# Fitting a nanobody to a bacterial cupin

This site on a bacterial cupin poses a mixed chemical problem. Its strands display aromatic and aliphatic side chains, while glutamates and lysines lie close by. A binder has to cover the greasy surface without stripping water from charges that it cannot pair.

The target sequence is: MKKITVKRLEDEELCKRGIFSWPIWEKEVSKFSWIYSEEEACYIVDGKATVTPLDGQHAISVSSGDYVVFPAGLECIWEIHEAIKKHFNFE

The starting nanobody (VHH) is: QVKLEESGGGLVQAGGSLRLSCAASGRTFSRLSFGWFRQTPGKERELVAAIGRSGGRTHYADSVKGRFTISRDNAKSTVYLQMNSLKPEDTAVYYCAAQDYRDAEIYWGPGTQVTVSS

Predicted complex (target, then binder):
């Protein structure tokens, strides 16, 4: 199942998971295709984007405070509306 | 800036095996993740197998799981697709694709034809 999950985690849980020690990725306003060869977990520090799966699933919006998991095998289009800063980790 | 070159395609009888190779250059190989895709005429390409930067994580389409194995050899800057128990429906052009997290772009090889006869 290639389903994107989005959650809001409490600050305590973010700290327990060590999310703020994960590497950072930043990207300006842009639009690009992406393939997830591995599951990726990320926490959006700042910005706004729409991620559209290519398999016909509905697009999802991500923004500051969202904890997002992208499944392995997902093909999608990212459209960044406000520059993104996120912590990320590959499960 | 990533150059990919597939090889190992050809004609094989059903039940046979082939090993595809994808040589990558132009970037540090260990920063790249890879996928093998296939496409038949008139259809959209489909992801067949994918392998992460470390090589420990792999993903397979249900139609090939148990028959195909993706692997990478960092010393040779090469990704492989071992294709066993081939079926006529595996007939397609197979493409290697690479991604570098830093530039948000997918790089594609020119493709190699695999034809499985019954």
């Amino acid at each position: 199942m290639k389903k994107i999950t989005v959650k809001r985690l409490e600050d305590e849980e973010l700290c327990k998971r060590g999310i703020f020690s994960w590497p950072i990725w930043e990207k300006e306003v842009s639009k690009f295709s992406w393939i997830y060869s591995e599951e990726e977990a990320c926490y959006i520090v700042d910005g706004k984007a729409t991620v559209t799966p290519l398999d016909g699933q509905h697009a999802i919006s991500v923004s500051s405070g969202d904890y997002v998991v992208f499944p392995a095998g997902l093909e999608c289009i990212w459209e960044i509306h406000e520059a993104i800063k996120k912590h990320f980790n590959f499960e | 800036q990533v150059k990919l070159e597939e090889s190992g395609g050809g004609l094989v009888q059903a039940g046979g095996s082939l090993r595809l190779s994808c040589a990558a250059s132009g970037r540090t190989f260990s920063r790249l993740s890879f996928g093998w895709f296939r496409q038949t005429p008139g259809k959209e390409r489909e992801l067949v197998a994918a392998i992460g930067r470390s090589g420990g994580r792999t993903h397979y389409a249900d139609s090939v799981k148990g028959r195909f194995t993706i692997s990478r050899d960092n010393a040779k800057s090469t990704v492989y697709l071992q294709m066993n128990s081939l079926k006529p429906e595996d007939t397609a052009v197979y493409y290697c694709a690479a991604q570098d997290y830093r530039d948000a772009e997918i790089y594609w090889g020119p493709g190699t034809q695999v034809t499985v006869s019954s």

Numbering runs sequentially along each chain and follows no antibody scheme. All structures and binding effects here come from computation, not measurement.

At the start, the binder's CDR3 loop lies against target W25, F32 to I35, and F88. CDR2 meets target S37, E38, A72, G73 and F90, and the framework reaches target I35, G73 and E75. Each round makes one change to the working design, the best so far, and only improvements are carried forward.

## The flank of CDR3

Is E105R deleterious to binding? No, it is predicted to be neutral. Glutamate and arginine alike only graze target W34, which may be why reversing the charge matters so little.

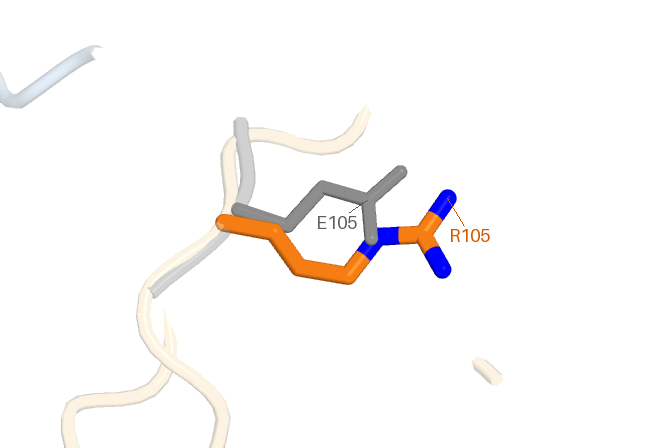
E105R, with the old side chain gray and the new one orange; target residues, blue in these close-ups, are too distant to appear here. These views use one predicted model apiece and draw its polar contacts as dashes; a bond that most other predictions lack is treated as absent in the text.

## CDR1 and CDR2 beside the target's S37 loop

Does G52Y weaken binding? Yes, predicted binding falls sharply. This CDR2 glycine sits at the edge of contact with target S37 and E38. The tyrosine cannot be placed reliably, so crowding by its ring is only a plausible explanation.

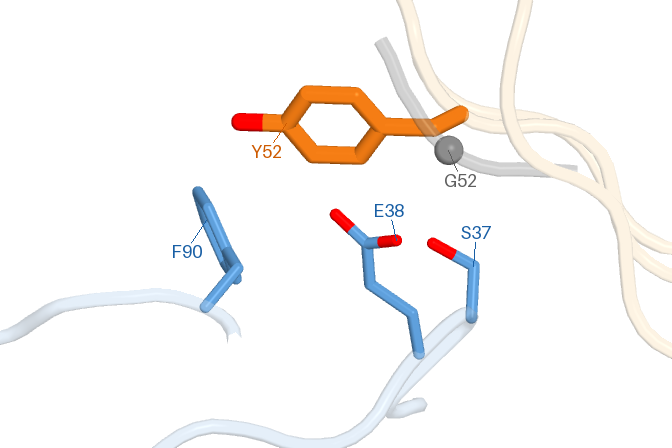
G52Y with target S37, E38 and F90.

True or false: relative to the working design, G52Q would favor binding. False; it is expected to disfavor binding, though less than tyrosine. Its placement beside target S37 and E38 is also uncertain. Both results suggest a need for glycine's small size or backbone freedom.

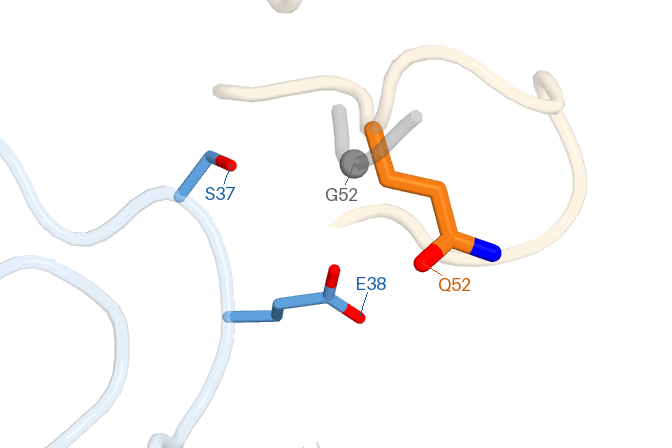
G52Q with target S37 and E38.

Is binding preserved, improved or reduced following S33K in the binder's CDR1? Greatly reduced, in the prediction. Serine lightly brushes target S37, and the lysine has no dependable modelled position. A long, charged chain may not fit here.

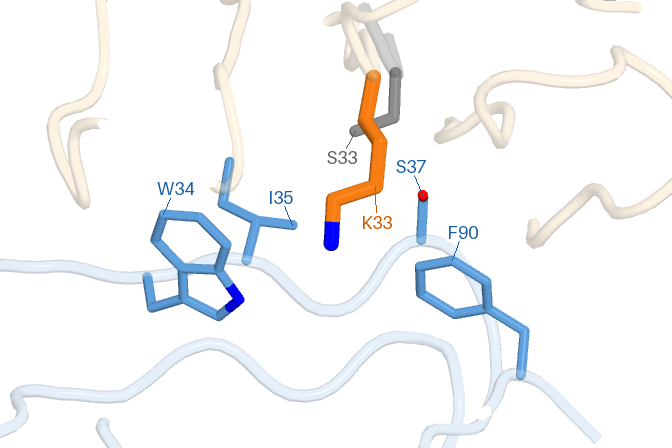
Binder S33K with target W34, I35, S37 and F90.

## The aromatic patch and its acidic border

What is the verdict on D100S? Neutral, as computed. Both aspartate and serine make only glancing contact with target W34, so this CDR3 charge appears dispensable.

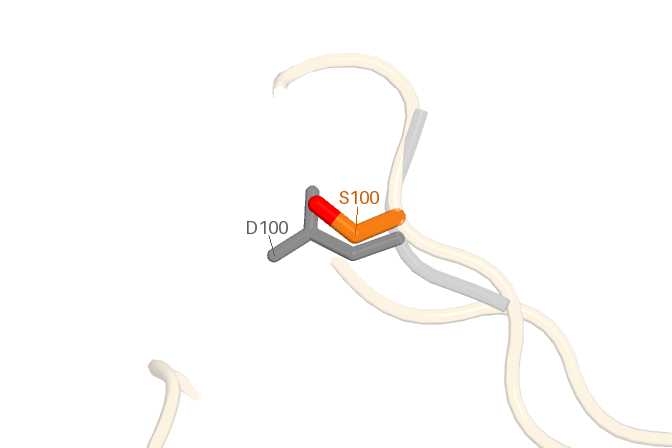
D100S, with no target residue near enough to draw.

Is Y101R deleterious to binding? Yes, it is predicted to be. The CDR3 tyrosine rests against target W34 and F88 and makes a backbone hydrogen bond to target W25. Arginine's contacts are uncertain, but its charged tip is probably a poor substitute for a ring among aromatic neighbors.

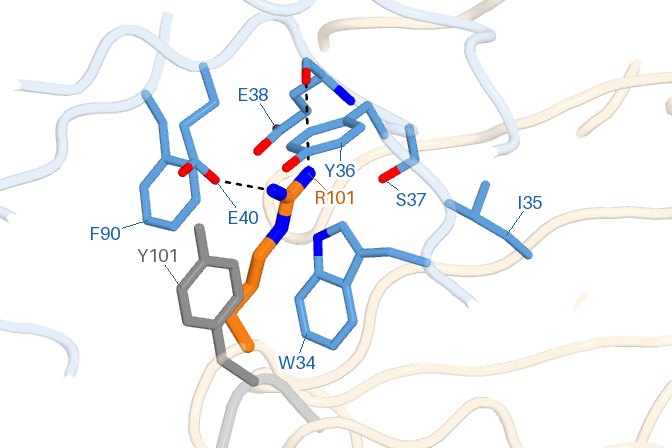
Y101R with target W34, I35, Y36, S37, E38, E40 and F90.

Does R57L weaken binding? Yes, modelled binding declines. This CDR2 arginine lies against target E38, whereas leucine's position is unresolved. Losing a positive charge beside an acidic loop is a likely cost.

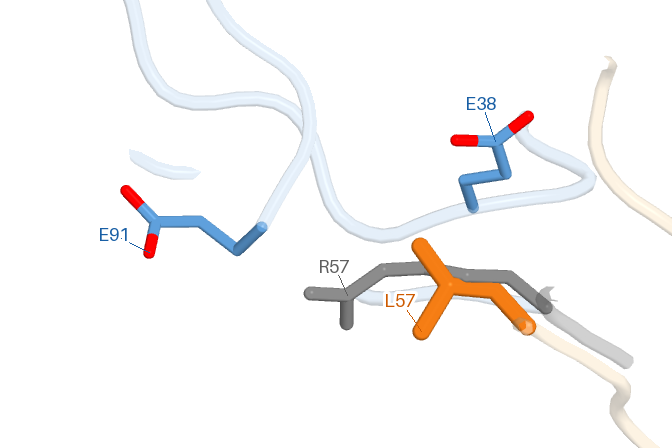
R57L with target E38 and E91.

True or false: Y101E would favor binding. False; the prediction is weaker binding. The ring that met target W34 and F88 is gone, and no trustworthy arrangement emerges for glutamate. Since both charges fare poorly, the position seems to need nonpolar surface.

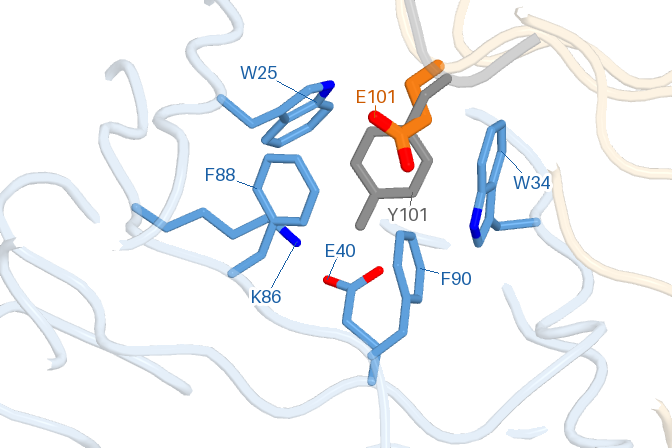
Y101E with target W25, W34, E40, K86, F88 and F90.

Is binding preserved, improved or reduced following Y101M? Preserved, according to the model. Methionine keeps the backbone hydrogen bond to target W25 and nestles against W25, W34 and F88. A flexible hydrophobic chain can apparently stand in for the ring in this design, but with no gain, tyrosine stays.

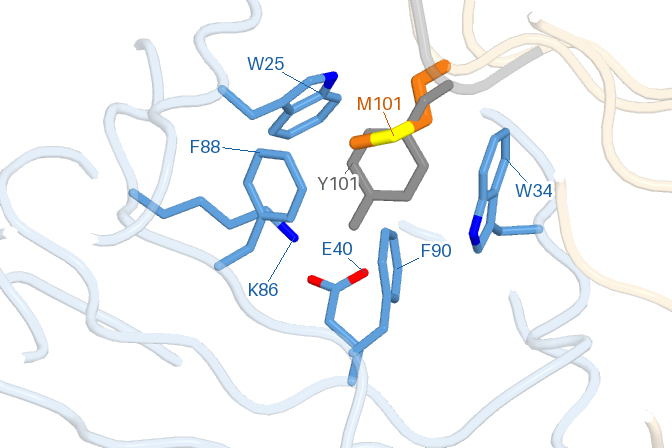
Y101M with target W25, W34, E40, K86, F88 and F90.

What is the verdict on E105L? Neutral for predicted binding. Leucine, like glutamate, scarcely reaches target W34. A salt bridge appears elsewhere, between binder R53 and target E38, without a net benefit.

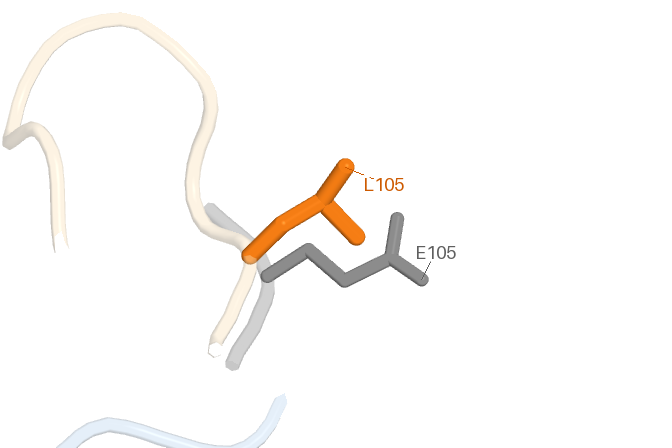
E105L, with no target residue near enough to draw.

Is R102P deleterious to binding? No, it is predicted to be advantageous, and it joins the working design. Arginine has no lasting target contact, while proline makes a backbone hydrogen bond to target W25. Proline restricts backbone motion and may hold CDR3 in a shape that suits this strand.

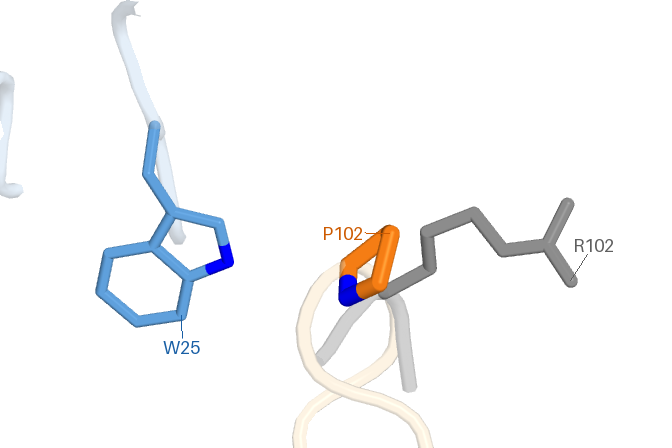
R102P with target W25.

## The target's S37 and G73 loops

Does S33N in the binder weaken binding? Yes, in the model it does. In the current working design, serine hydrogen bonds to target S37. Asparagine does too, so the contacts do not explain the loss, although its extra bulk might.

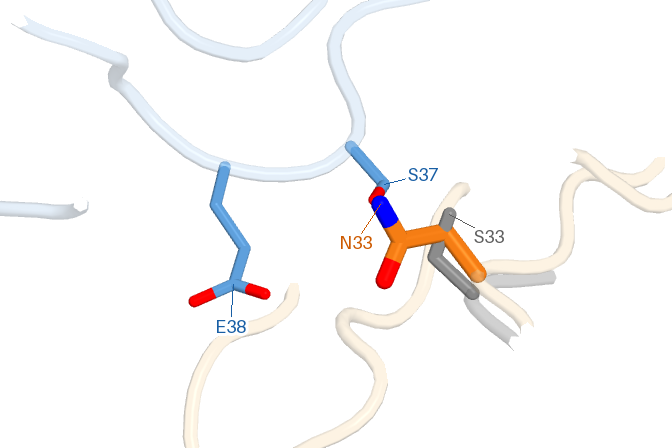
Binder S33N with target S37 and E38.

True or false: H59D would favor binding. False; it is computed to disfavor binding. The CDR2 histidine covers target A72 and G73. Aspartate keeps G73, loses A72 and forms a salt bridge with target K2, while binder A104 gains contact with target K27. The new ion pair may not repay the loss of the ring's fit against the loop.

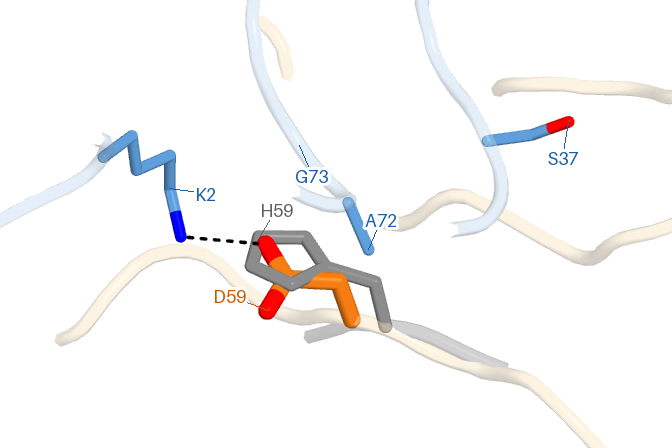
H59D with target K2, S37, A72 and G73.

Is binding preserved, improved or reduced following S33D in the binder? Reduced, by prediction. Serine's hydrogen bond to target S37 gives way to a faint touch. Aspartate is larger and charged, and either property could be a burden here.

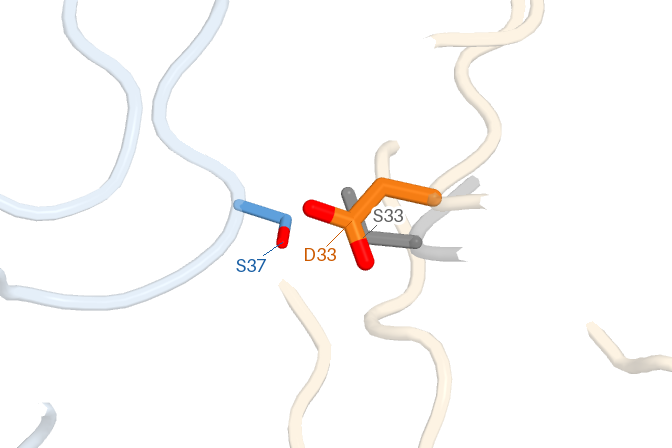
Binder S33D with target S37.

## Around target W34 and F90

What is the verdict on D100Y? Beneficial, as modelled, and it is carried forward with R102P. Tyrosine, like aspartate, only skims target W34, so direct contact does not explain the gain. Binder A104 now leans on target K27, hinting at a shift in CDR3, though that contact also appears with the unfavorable H59D.

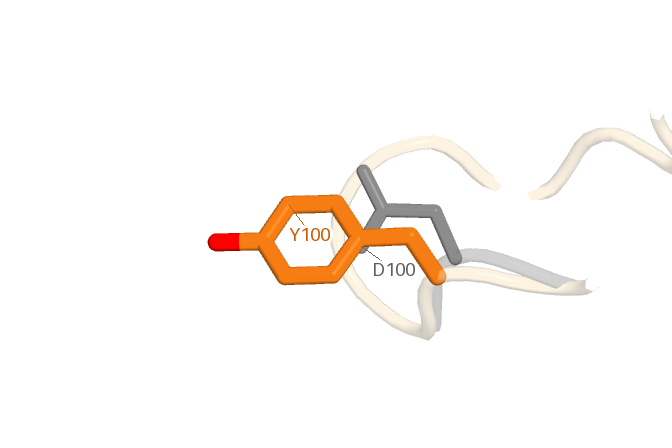
D100Y, with no target residue near enough to draw.

Is Y101M deleterious in the R102P/D100Y design? Yes, predicted binding drops. Tyrosine here contacts target W25, W34, F88 and F90 and hydrogen bonds to target E40 and K86. Methionine retains the backbone bond to W25 and the packing with W25, W34 and F88, but loses the rest. A once neutral change has become costly, probably because tyrosine now does more.

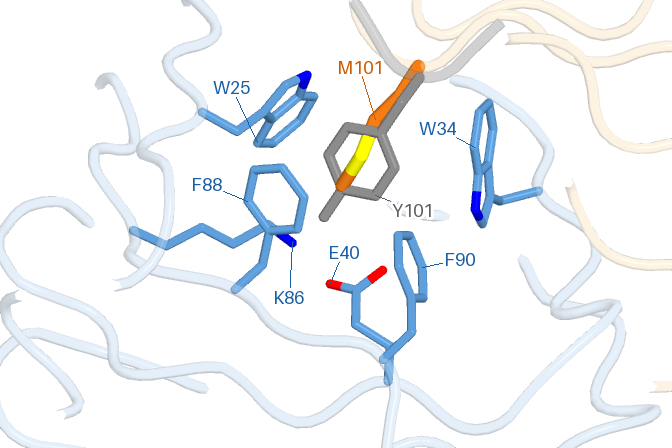
Y101M with target W25, W34, E40, K86, F88 and F90.

Does R53Q weaken binding? No, it is expected to strengthen it, and the working design takes it on. Glutamine keeps this CDR2 position's backbone hydrogen bond to target E38 and gives up arginine's contact with target F90. A backbone bond needs no particular side chain, but the contacts leave the improvement unexplained.

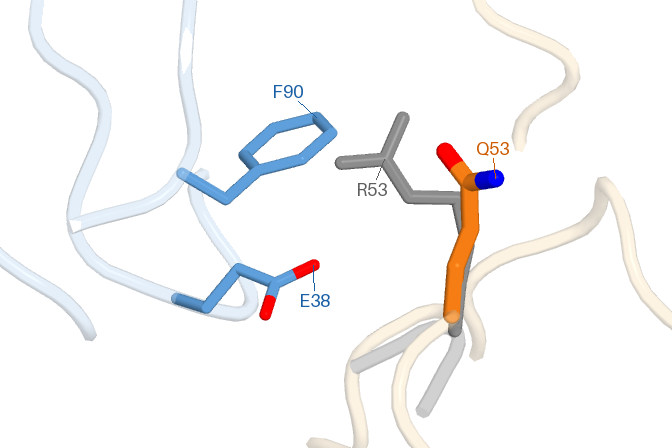
R53Q with target E38 and F90.

True or false: with R53Q in place, Y101M would favor binding. False; the model disfavors it. Methionine keeps the backbone bond and touches target W25, W34, F88 and F90, just as tyrosine does. What it lacks are the contacts with target E40 and K86, which points to the value of tyrosine's hydrogen-bonding hydroxyl.

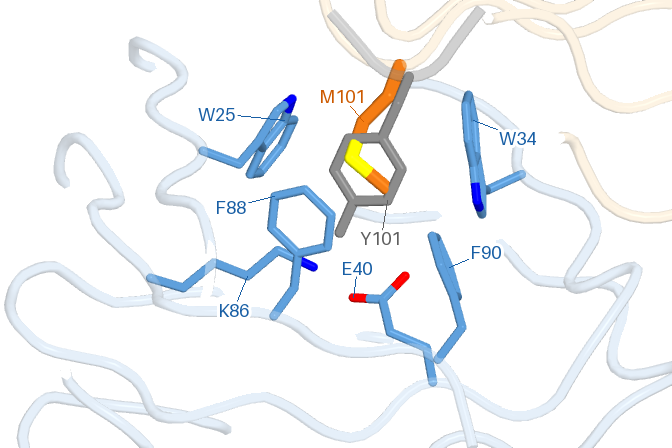
Y101M with target W25, W34, E40, K86, F88 and F90.

Is binding preserved, improved or reduced following S33R in the binder? Severely reduced, in the prediction. Serine now only grazes target S37. Arginine reaches target F90, but binder Q53 loses its backbone hydrogen bond to target E38, suggesting that a long chain here pushes CDR2 out of place.

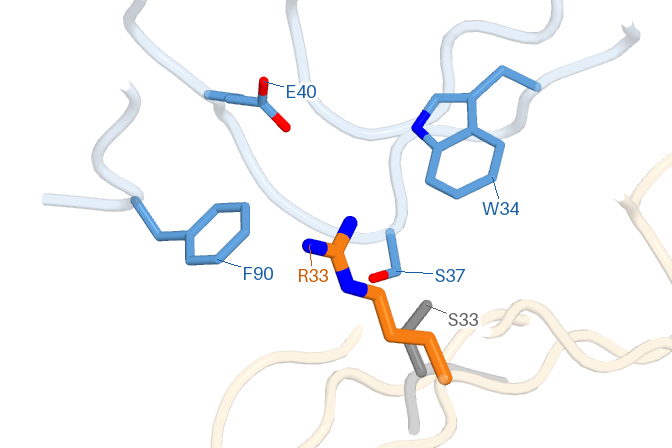
Binder S33R with target W34, S37, E40 and F90.

## The whole interface

The best design is R53Q/D100Y/R102P. It is predicted to bind far better than the starting nanobody, and its interface is modelled with confidence.

Its sequence is: QVKLEESGGGLVQAGGSLRLSCAASGRTFSRLSFGWFRQTPGKERELVAAIGQSGGRTHYADSVKGRFTISRDNAKSTVYLQMNSLKPEDTAVYYCAAQYYPDAEIYWGPGTQVTVSS

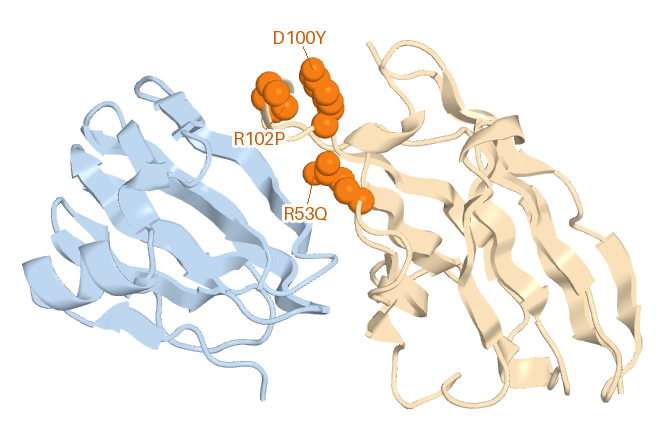
The final complex, with the target pale blue, the binder pale orange and the side chains that differ from the start as orange spheres.

What does this target want from a binder? The predictions favor a tyrosine at binder position 101, with its ring among the target's aromatics, its hydroxyl available to target E40 and K86, and its backbone bonded to target W25. They also favor tyrosine at 100 and proline at 102, perhaps for loop shape, since neither holds a steady target contact in the final model. Position 105 accepts acidic, basic or hydrophobic side chains.

Several unvaried binder residues complete the modelled surface. Q99 hydrogen bonds to the backbone of target I35 and, with I106, covers target W34 and I35. A104 meets target K27 and F32, framework F37 meets target I35 and E75, and L47 meets target G73.

Along the target's loops, binder A50 rests on target S37. The predictions favor glutamine at 53 with its backbone bond to target E38, arginine at 57 for salt bridges with target E38 and E91, and histidine at 59 against target A72 and G73. They disfavor charge at 101, leucine at 57, aspartate at 59 and, above all, bulky replacements for binder S33 and G52. Those small residues make little contact, yet every larger side chain tried there lowers predicted binding.